A phenylalanine sits on an exposed strand of the bacterial toxin CcdB, with greasy leucine and valine side chains nearby and a charged arginine along the edge of the site. The trials here vary a nanobody directed at this surface. All binding predictions, structures and outcomes alike, come from computation rather than measurement.

The CcdB target: MEQYAVYENKGGGKAAYPFLLNIQHPLVEGISPTVMVPLVPLVKLTAFPPKKLCPLLRVEHQFCVAMTHMLGGVHSCEVGERVSRLDGEIYDVKNAFDFLLNGI

The starting nanobody: ELQLVESGGGLVQAGGSLTVSCAASGFTISSYYMGWSRQAPGKERELVAYIYGDESYPYEDTVKGRFTISRDNAKNTLYLQMNSLKPEDTAMYYCARLSDGDSYEWYWGQGTQVTVSG

Predicted structure:
Amino acid sequence: MEQYAVYENKGGGKAAYPFLLNIQHPLVEGISPTVMVPLVPLVKLTAFPPKKLCPLLRVEHQFCVAMTHMLGGVHSCEVGERVSRLDGEIYDVKNAFDFLLNGI
Amino acid sequence: ELQLVESGGGLVQAGGSLTVSCAASGFTISSYYMGWSRQAPGKERELVAYIYGDESYPYEDTVKGRFTISRDNAKNTLYLQMNSLKPEDTAMYYCARLSDGDSYEWYWGQGTQVTVSG
Repeated sequence: MEQYAVYENKGGGKAAYPFLLNIQHPLVEGISPTVMVPLVPLVKLTAFPPKKLCPLLRVEHQFCVAMTHMLGGVHSCEVGERVSRLDGEIYDVKNAFDFLLNGI
Repeated sequence: ELQLVESGGGLVQAGGSLTVSCAASGFTISSYYMGWSRQAPGKERELVAYIYGDESYPYEDTVKGRFTISRDNAKNTLYLQMNSLKPEDTAMYYCARLSDGDSYEWYWGQGTQVTVSG
């Protein structure tokens, strides 16, 4: 799996979190489960998470909110096809992790 | 002062079409995530479509392919074209702007009623 690429969720919770963002660095490749962030489509969002913690990502033809604080280990059998890669949003994701982990 | 004023609602027969509009003032709509939400009686408000920059974005699965969001930047006006209307589309339709604050909150106007008969 490619770091900062978005994949389909084939596992539990796919109705609420249809996409997964891979945040695992290439140097830790081959470690399972893989650390991923679940994404919620903006049109389905029912809560108001902080924008700094939960950045907005473009996924195909929609925007999704990355629920950074809900990251978790995902087994490869639960990960579907790659649907996109981040570009400019990588900075926002890195800032979200800095906020989550370090309060900055 | 920020204002969102919806218009163009009314009674339409099932299978028909209707366009609702939202005149915005106090801010430039092209600088914000703008959208349309709806609330049917006894149900929660749901965002059905949104637009930002030059791109319009997907909508709830139940309206996909039938509703088209657009805007006219010169008139500072947002539109929702609704085709193939069904009775379950009956709702109050609200123009919405995503807050520029720290969280994903939406501001919306007073709404315009769309009623689909048949």

Residues are numbered sequentially along each chain, not by an antibody scheme. That phenylalanine is the target's Phe63, and at the start it meets the binder's Tyr33 from CDR1, and Tyr50 and Tyr57 from CDR2. The binder's CDR3 lies along a target loop carrying Phe48, Pro49 and Lys51. Each trial is made from, and compared with, the best design so far, called the parent sequence.

Trial 1 combines p.Tyr50Leu in CDR2 with p.Ser99Trp in CDR3, and ranks lower. In the parent sequence, Tyr50 rests against the target's Leu42 and Phe63 and hydrogen-bonds to the Phe63 backbone, while the backbone of Ser99 bonds to target Lys51. Leucine lacks tyrosine's ring and hydroxyl, and tryptophan adds considerable bulk, but the variant's placement is too uncertain to show what either does.

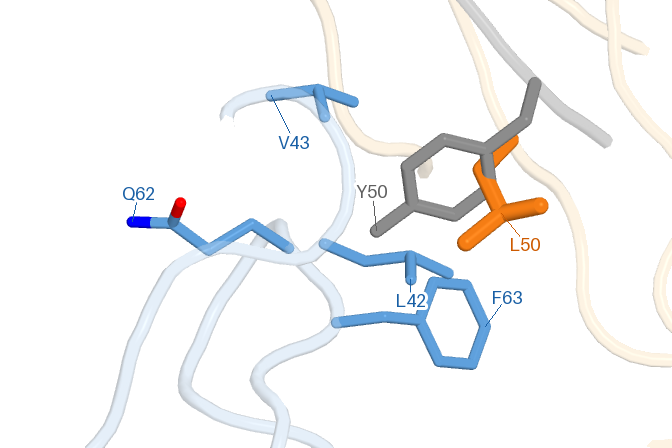
The p.Tyr50Leu edit, with the old side chain in gray, the new one in orange, and target Leu42, Val43, Gln62 and Phe63 in blue. In every panel, a dashed line is a polar contact in that particular model; the text counts only contacts that most of the models share.

Trial 2, p.Tyr50Phe with p.Asp100Glu, is predicted to bind more weakly. Phenylalanine keeps the ring but drops the hydroxyl that bonds to the target's Phe63 backbone, whereas Asp100 in CDR3 only grazes target Lys51. The missing hydroxyl is the likelier cause, though the edits come together and yield no reliable model of the complex.

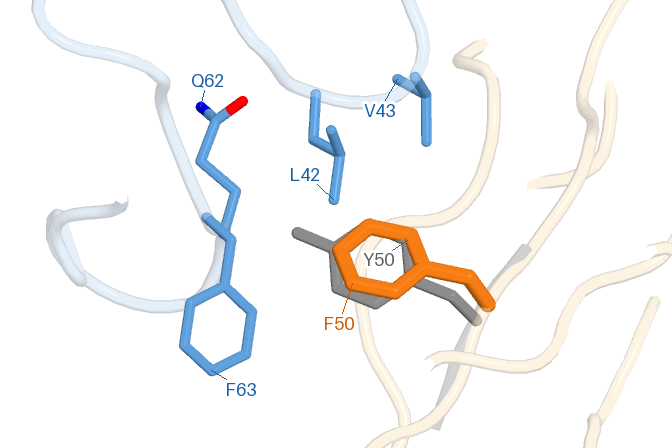
The p.Tyr50Phe edit beside target Leu42, Val43, Gln62 and Phe63.

Trial 3 pairs p.Tyr33Ile in CDR1 with p.Ser103Thr in CDR3, and predicted affinity is much higher. Where Tyr33 touches the target's Leu56 and Phe63, Ile33 touches only Phe63, and the binder's Tyr52 now joins it on that ring. Thr103 adds a methyl group and keeps serine's contact with target Phe48. A smaller residue at 33 may let its neighbours settle around Phe63, but neither edit can be credited alone. Both carry forward.

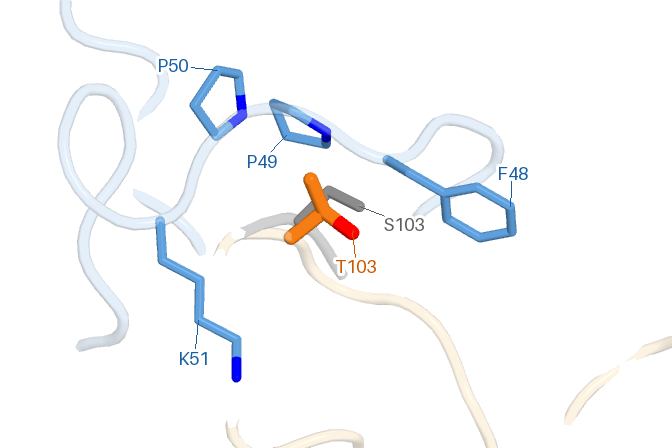
The p.Ser103Thr edit beside target Phe48, Pro49, Pro50 and Lys51.

In trial 4, p.Ile33Val ranks lower. Valine still reaches the target's Phe63, but with one carbon fewer it probably fills the space beside the ring less completely. Ile33 stays.

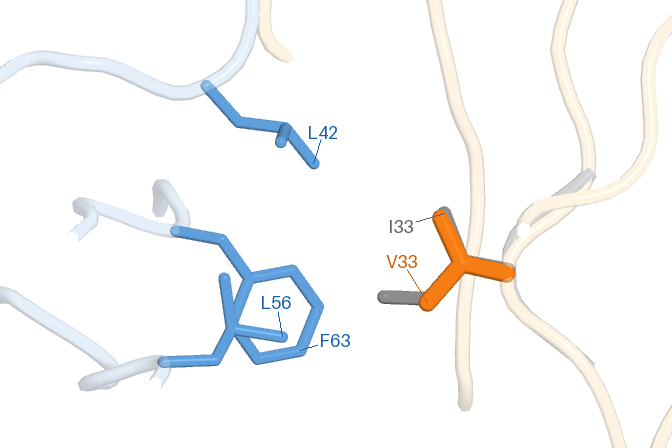
The p.Ile33Val edit with target Leu42, Leu56 and Phe63.

Trial 5 makes p.Glu105Ile in CDR3 and ranks about the same. Either side chain lies against target Phe48, suggesting that this contact needs no charge. Nearby, the binder's Thr103 trades its packing against Phe48 for hydrogen bonds to the target backbone at Phe48 and Pro49. The edit is not kept.

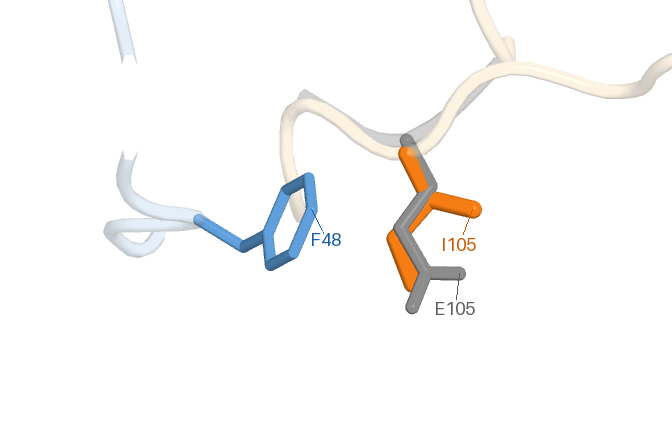
The p.Glu105Ile edit next to target Phe48.

With p.Ser56Asp in CDR2, trial 6 leaves predicted affinity essentially unchanged. Ser56 touches and hydrogen-bonds to the target's His61, while aspartate finds no lasting partner. That interaction appears to be worth little, and the parent sequence stands.

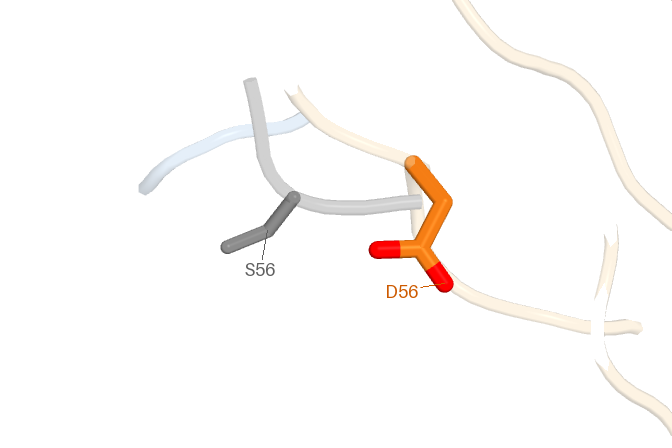
The p.Ser56Asp edit, with the old binder laid onto the new pose and no target residue near enough to draw.

Trial 7, p.Tyr104Ile in CDR3, is predicted to bind more weakly. Tyr104 nestles among the target's Leu45, Pro49, Lys51, Leu56 and Val65, and hydrogen-bonds to the target backbone at Cys54 and Leu56. Isoleucine retains the Lys51 and Val65 contacts and gains a backbone bond to Pro49, but the binder's Gly101 loses its bond to Lys51. Fresh packing by binder Leu47 and Trp106 apparently cannot replace tyrosine's reach and hydroxyl.

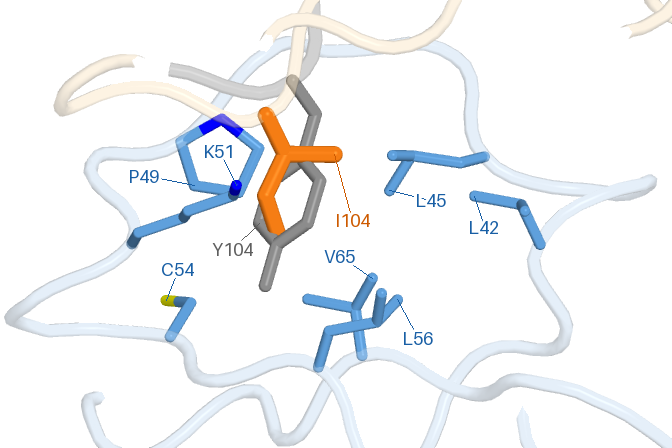
The p.Tyr104Ile edit among target Leu42, Leu45, Pro49, Lys51, Cys54, Leu56 and Val65.

Trial 8 brings p.Tyr52Lys and p.Glu55Val to CDR2, and ranks far lower. Lys52 still touches target Phe63, but offers a flexible, charged chain in place of an aromatic ring. Glu55 lies against the target's Arg58 and forms a salt bridge with it, while Val55 holds no stable contact here. This trial alone cannot divide the cost between them.

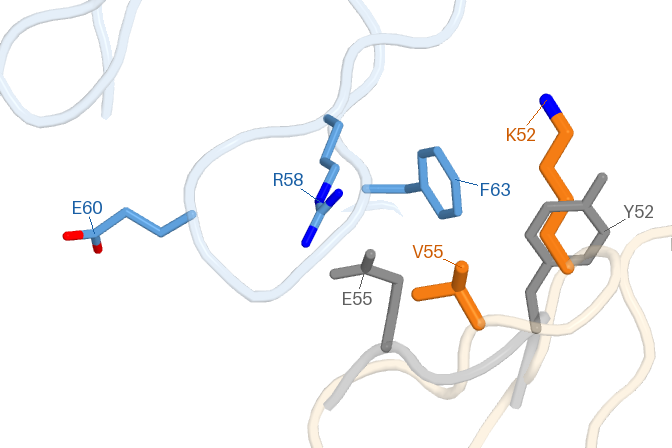
The p.Tyr52Lys and p.Glu55Val edits with target Arg58, Glu60 and Phe63.

Trial 9 takes p.Glu55Val alone and is predicted to bind more tightly. With Tyr52 in place, Val55 fits against the target's Arg58, Gln62 and Phe63. The binder's Asp54 takes over the salt bridge to Arg58, and its Tyr57 gains contact with target Val43. The design seems to add nonpolar packing without giving up the charge pair, which points to Lys52 as the problem in trial 8. Val55 joins the parent sequence.

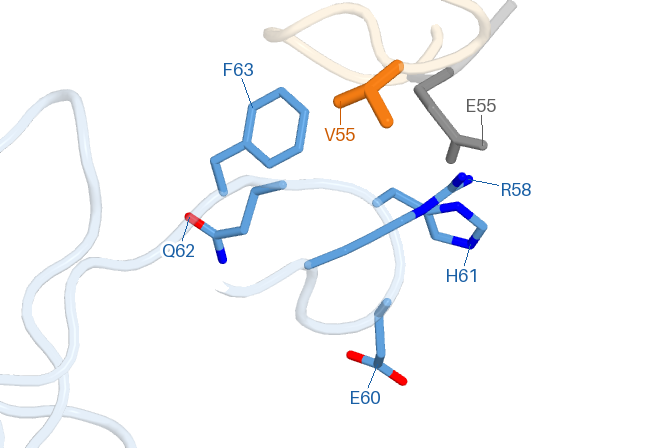
The p.Glu55Val edit with target Arg58, Glu60, His61, Gln62 and Phe63.

In trial 10, p.Val55Asp lowers predicted affinity. Asp55 pairs with target Arg58, but valine's packing disappears, as does the salt bridge from binder Asp54. The binder's Tyr57 and Tyr59 also lose contacts, while its Ile33 and Pro58 gain others. An acid at 55, whether glutamate or aspartate, seems to compete for an arginine that its neighbour can already serve.

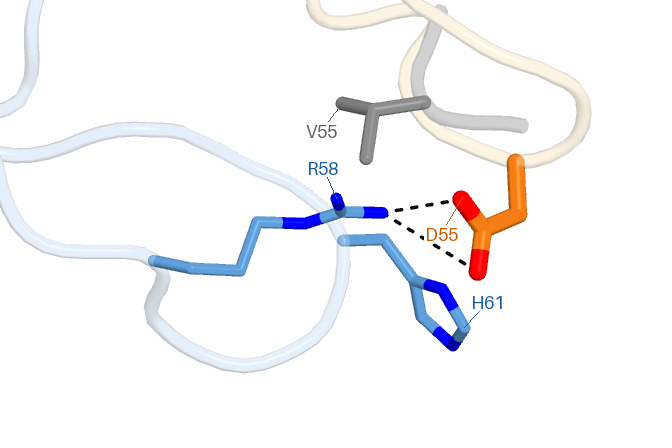
The p.Val55Asp edit near target Arg58 and His61, with the old binder laid onto the new pose.

Trial 11 combines p.Asp100Glu and p.Gly101Leu in CDR3, and ranks about level with the parent sequence. Glu100 brushes target Lys51 just as aspartate does, and Leu101 preserves glycine's backbone hydrogen bond to that lysine. A bond made by the main chain can survive a change of side chain, which may explain the tolerance. Neither edit is kept.

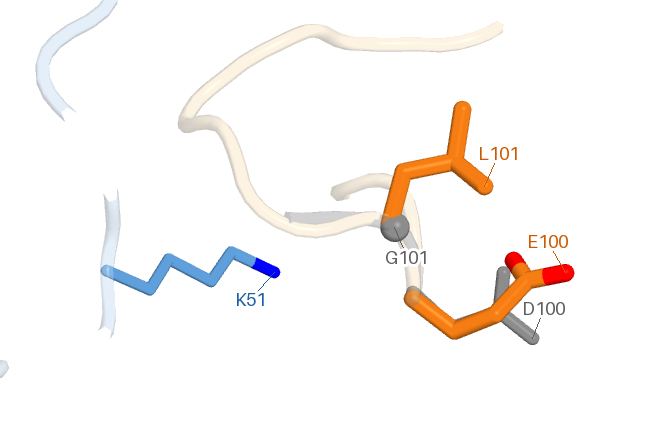
The p.Gly101Leu and p.Asp100Glu edits beside target Lys51.

Trial 12, p.Tyr57Leu in CDR2 with p.Ser99Tyr in CDR3, is predicted to bind much more weakly. Leu57 loses tyrosine's contact with target Val43, while Tyr99 maintains the backbone bond to target Lys51. Elsewhere, binder Tyr59 leaves target His61 and binder Thr103 leaves target Phe48, although binder Pro58 picks up target Gln62. Both loops are disturbed, so either edit could be responsible.

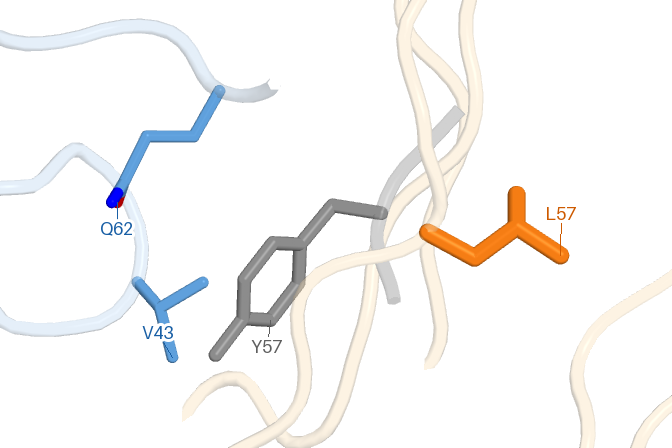
The p.Tyr57Leu edit with target Val43 and Gln62.

For p.Tyr52Arg in trial 13, predicted affinity is much lower. Arginine still meets target Phe63, but the surrounding CDR2 contacts loosen: Asp54 loses target Arg58, Val55 loses Phe63, and Tyr57 loses target Val43. Taken with the lysine variant, this suggests that a long, positive side chain cannot support the loop as tyrosine does, perhaps partly because Arg58 is also positive.

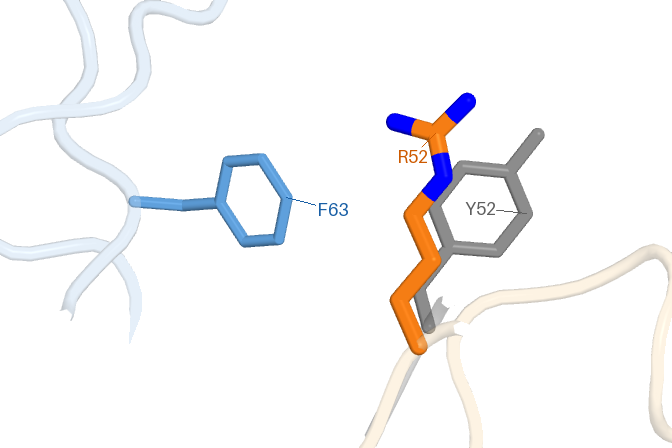
The p.Tyr52Arg edit next to target Phe63.

Trial 14 makes p.Tyr57Lys and ranks lower. Lysine gives up the contact with target Val43 without settling anywhere else, and binder Tyr59 slips off target His61. The binder's Ile33 and Pro58 gain contacts with the target's Leu42 and Gln62, respectively, but a broad ring probably suits the nonpolar valine better than a charged chain does.

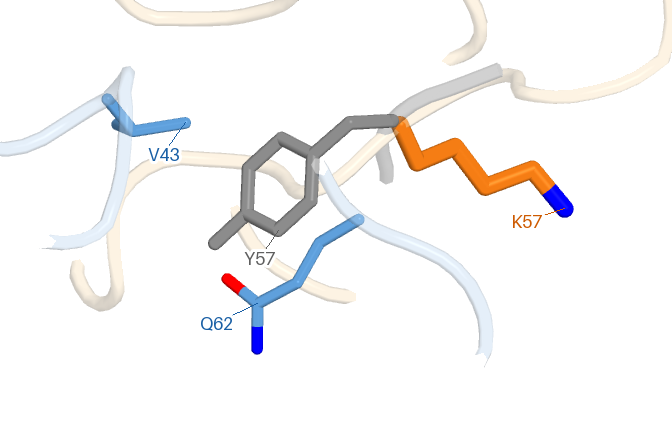
The p.Tyr57Lys edit with target Val43 and Gln62.

Trial 15 pairs p.Asp54Ser in CDR2 with p.Glu105Asp in CDR3, and predicted affinity holds about steady. Ser54 replaces the salt bridge to target Arg58 with a hydrogen bond. Asp105 stays against target Phe48, though binder Trp106 loses target Leu42. A neutral polar partner may therefore be enough for the arginine. The parent sequence is retained.

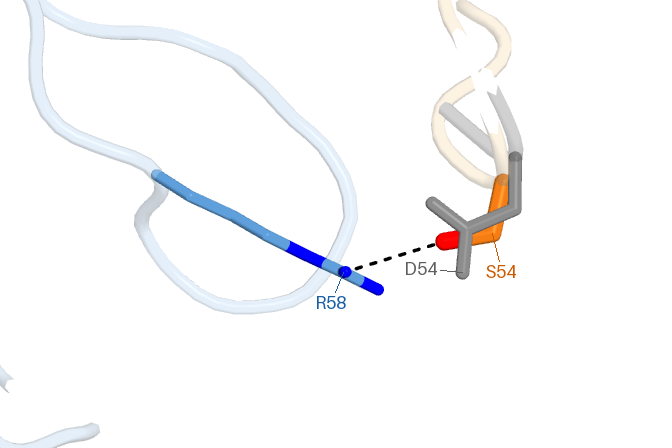
The p.Asp54Ser edit beside target Arg58.

In trial 16, p.Thr103Val and p.Tyr104Asp together rank far lower. Val103 loses threonine's hold on the target's Phe48 and Pro49. Asp104 touches only Phe48, abandoning the tyrosine's pocket, and the binder's Ser99 and Asp102 lose their backbone bonds to target Lys51. A short, charged side chain is a poor match for that largely nonpolar pocket, although the edit at 103 may share the blame.

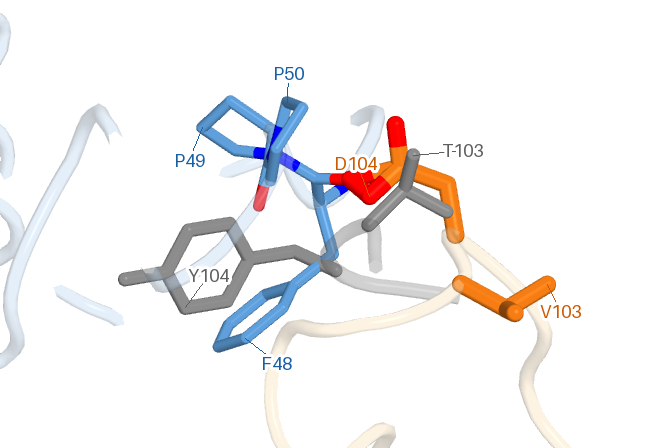
The p.Tyr104Asp and p.Thr103Val edits near target Phe48, Pro49 and Pro50, with the old binder laid onto the new pose.

Trial 17 combines p.Tyr57Leu in CDR2 with p.Leu98Gly in CDR3, and is predicted to bind far more weakly. In the parent sequence, Tyr57 leans on target Val43 and Leu98 only skims target Lys51. The variant cannot be placed on the target with confidence, so there are no new contacts to explain the drop.

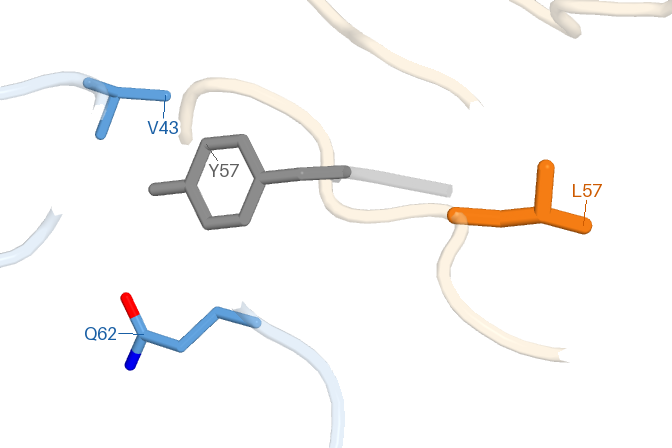
The p.Tyr57Leu edit near target Val43 and Gln62.

Trial 18 takes p.Leu98Gly alone and ranks far lower. Glycine loses the faint contact with target Lys51, binder Ile33 comes away from target Phe63, and binder Tyr57 gains target Gln62. Leucine's own contact hardly explains so large an effect; it may instead brace the binder's loops, which flexible glycine would do poorly. This edit could account for trial 17 by itself, leaving the separate cost of Leu57 unknown.

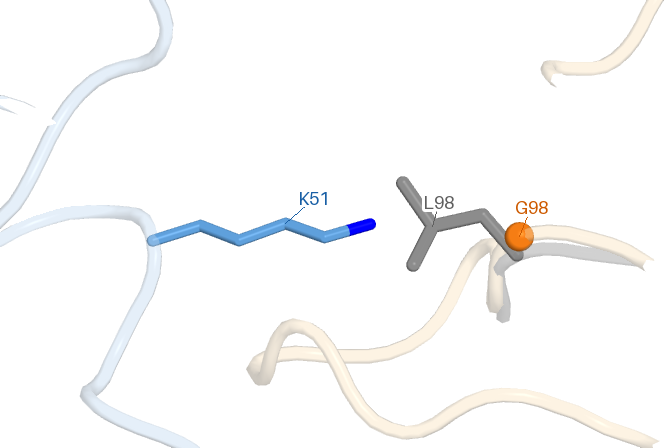
The p.Leu98Gly edit beside target Lys51.

The best design overall comes from trial 9 and carries p.Tyr33Ile, p.Glu55Val and p.Ser103Thr. It ranks far higher than the start, and its interface is predicted with confidence.

Its sequence is: ELQLVESGGGLVQAGGSLTVSCAASGFTISSYIMGWSRQAPGKERELVAYIYGDVSYPYEDTVKGRFTISRDNAKNTLYLQMNSLKPEDTAMYYCARLSDGDTYEWYWGQGTQVTVSG

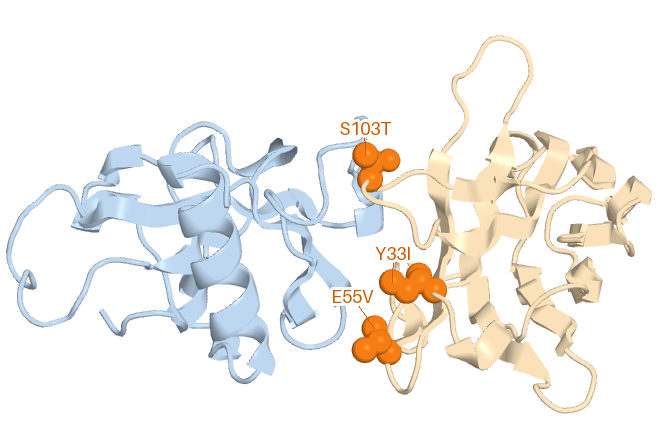
The whole final complex, with the target in pale blue, the binder in pale orange, and side chains that differ from the start as orange spheres.

The predictions favor a binder that surrounds CcdB's Phe63 with well-fitted nonpolar and aromatic side chains. That means isoleucine over valine at binder position 33, tyrosine at 52, and valine over an acid at 55. Tyrosine at 50 supplies both packing and a hydrogen bond to the target backbone, although it is only ever changed alongside another edit. At the edge of this patch, binder Tyr57 covers target Val43, and aspartate, or apparently serine, at 54 partners target Arg58.

In CDR3, the predictions favor tyrosine at 104, with its ring in the pocket and its hydroxyl on the target backbone. Threonine at 103 lies against the target's Phe48 and Pro49, main-chain hydrogen bonds hold target Lys51, and leucine at 98 matters despite scarcely meeting the target. Binder positions 56, 100, 101 and 105 tolerate the substitutions that leave the rest of this arrangement standing. The changes to avoid are positive charges at 52 or 57, acids at 55, smaller non-aromatic residues at 104, and glycine at 98.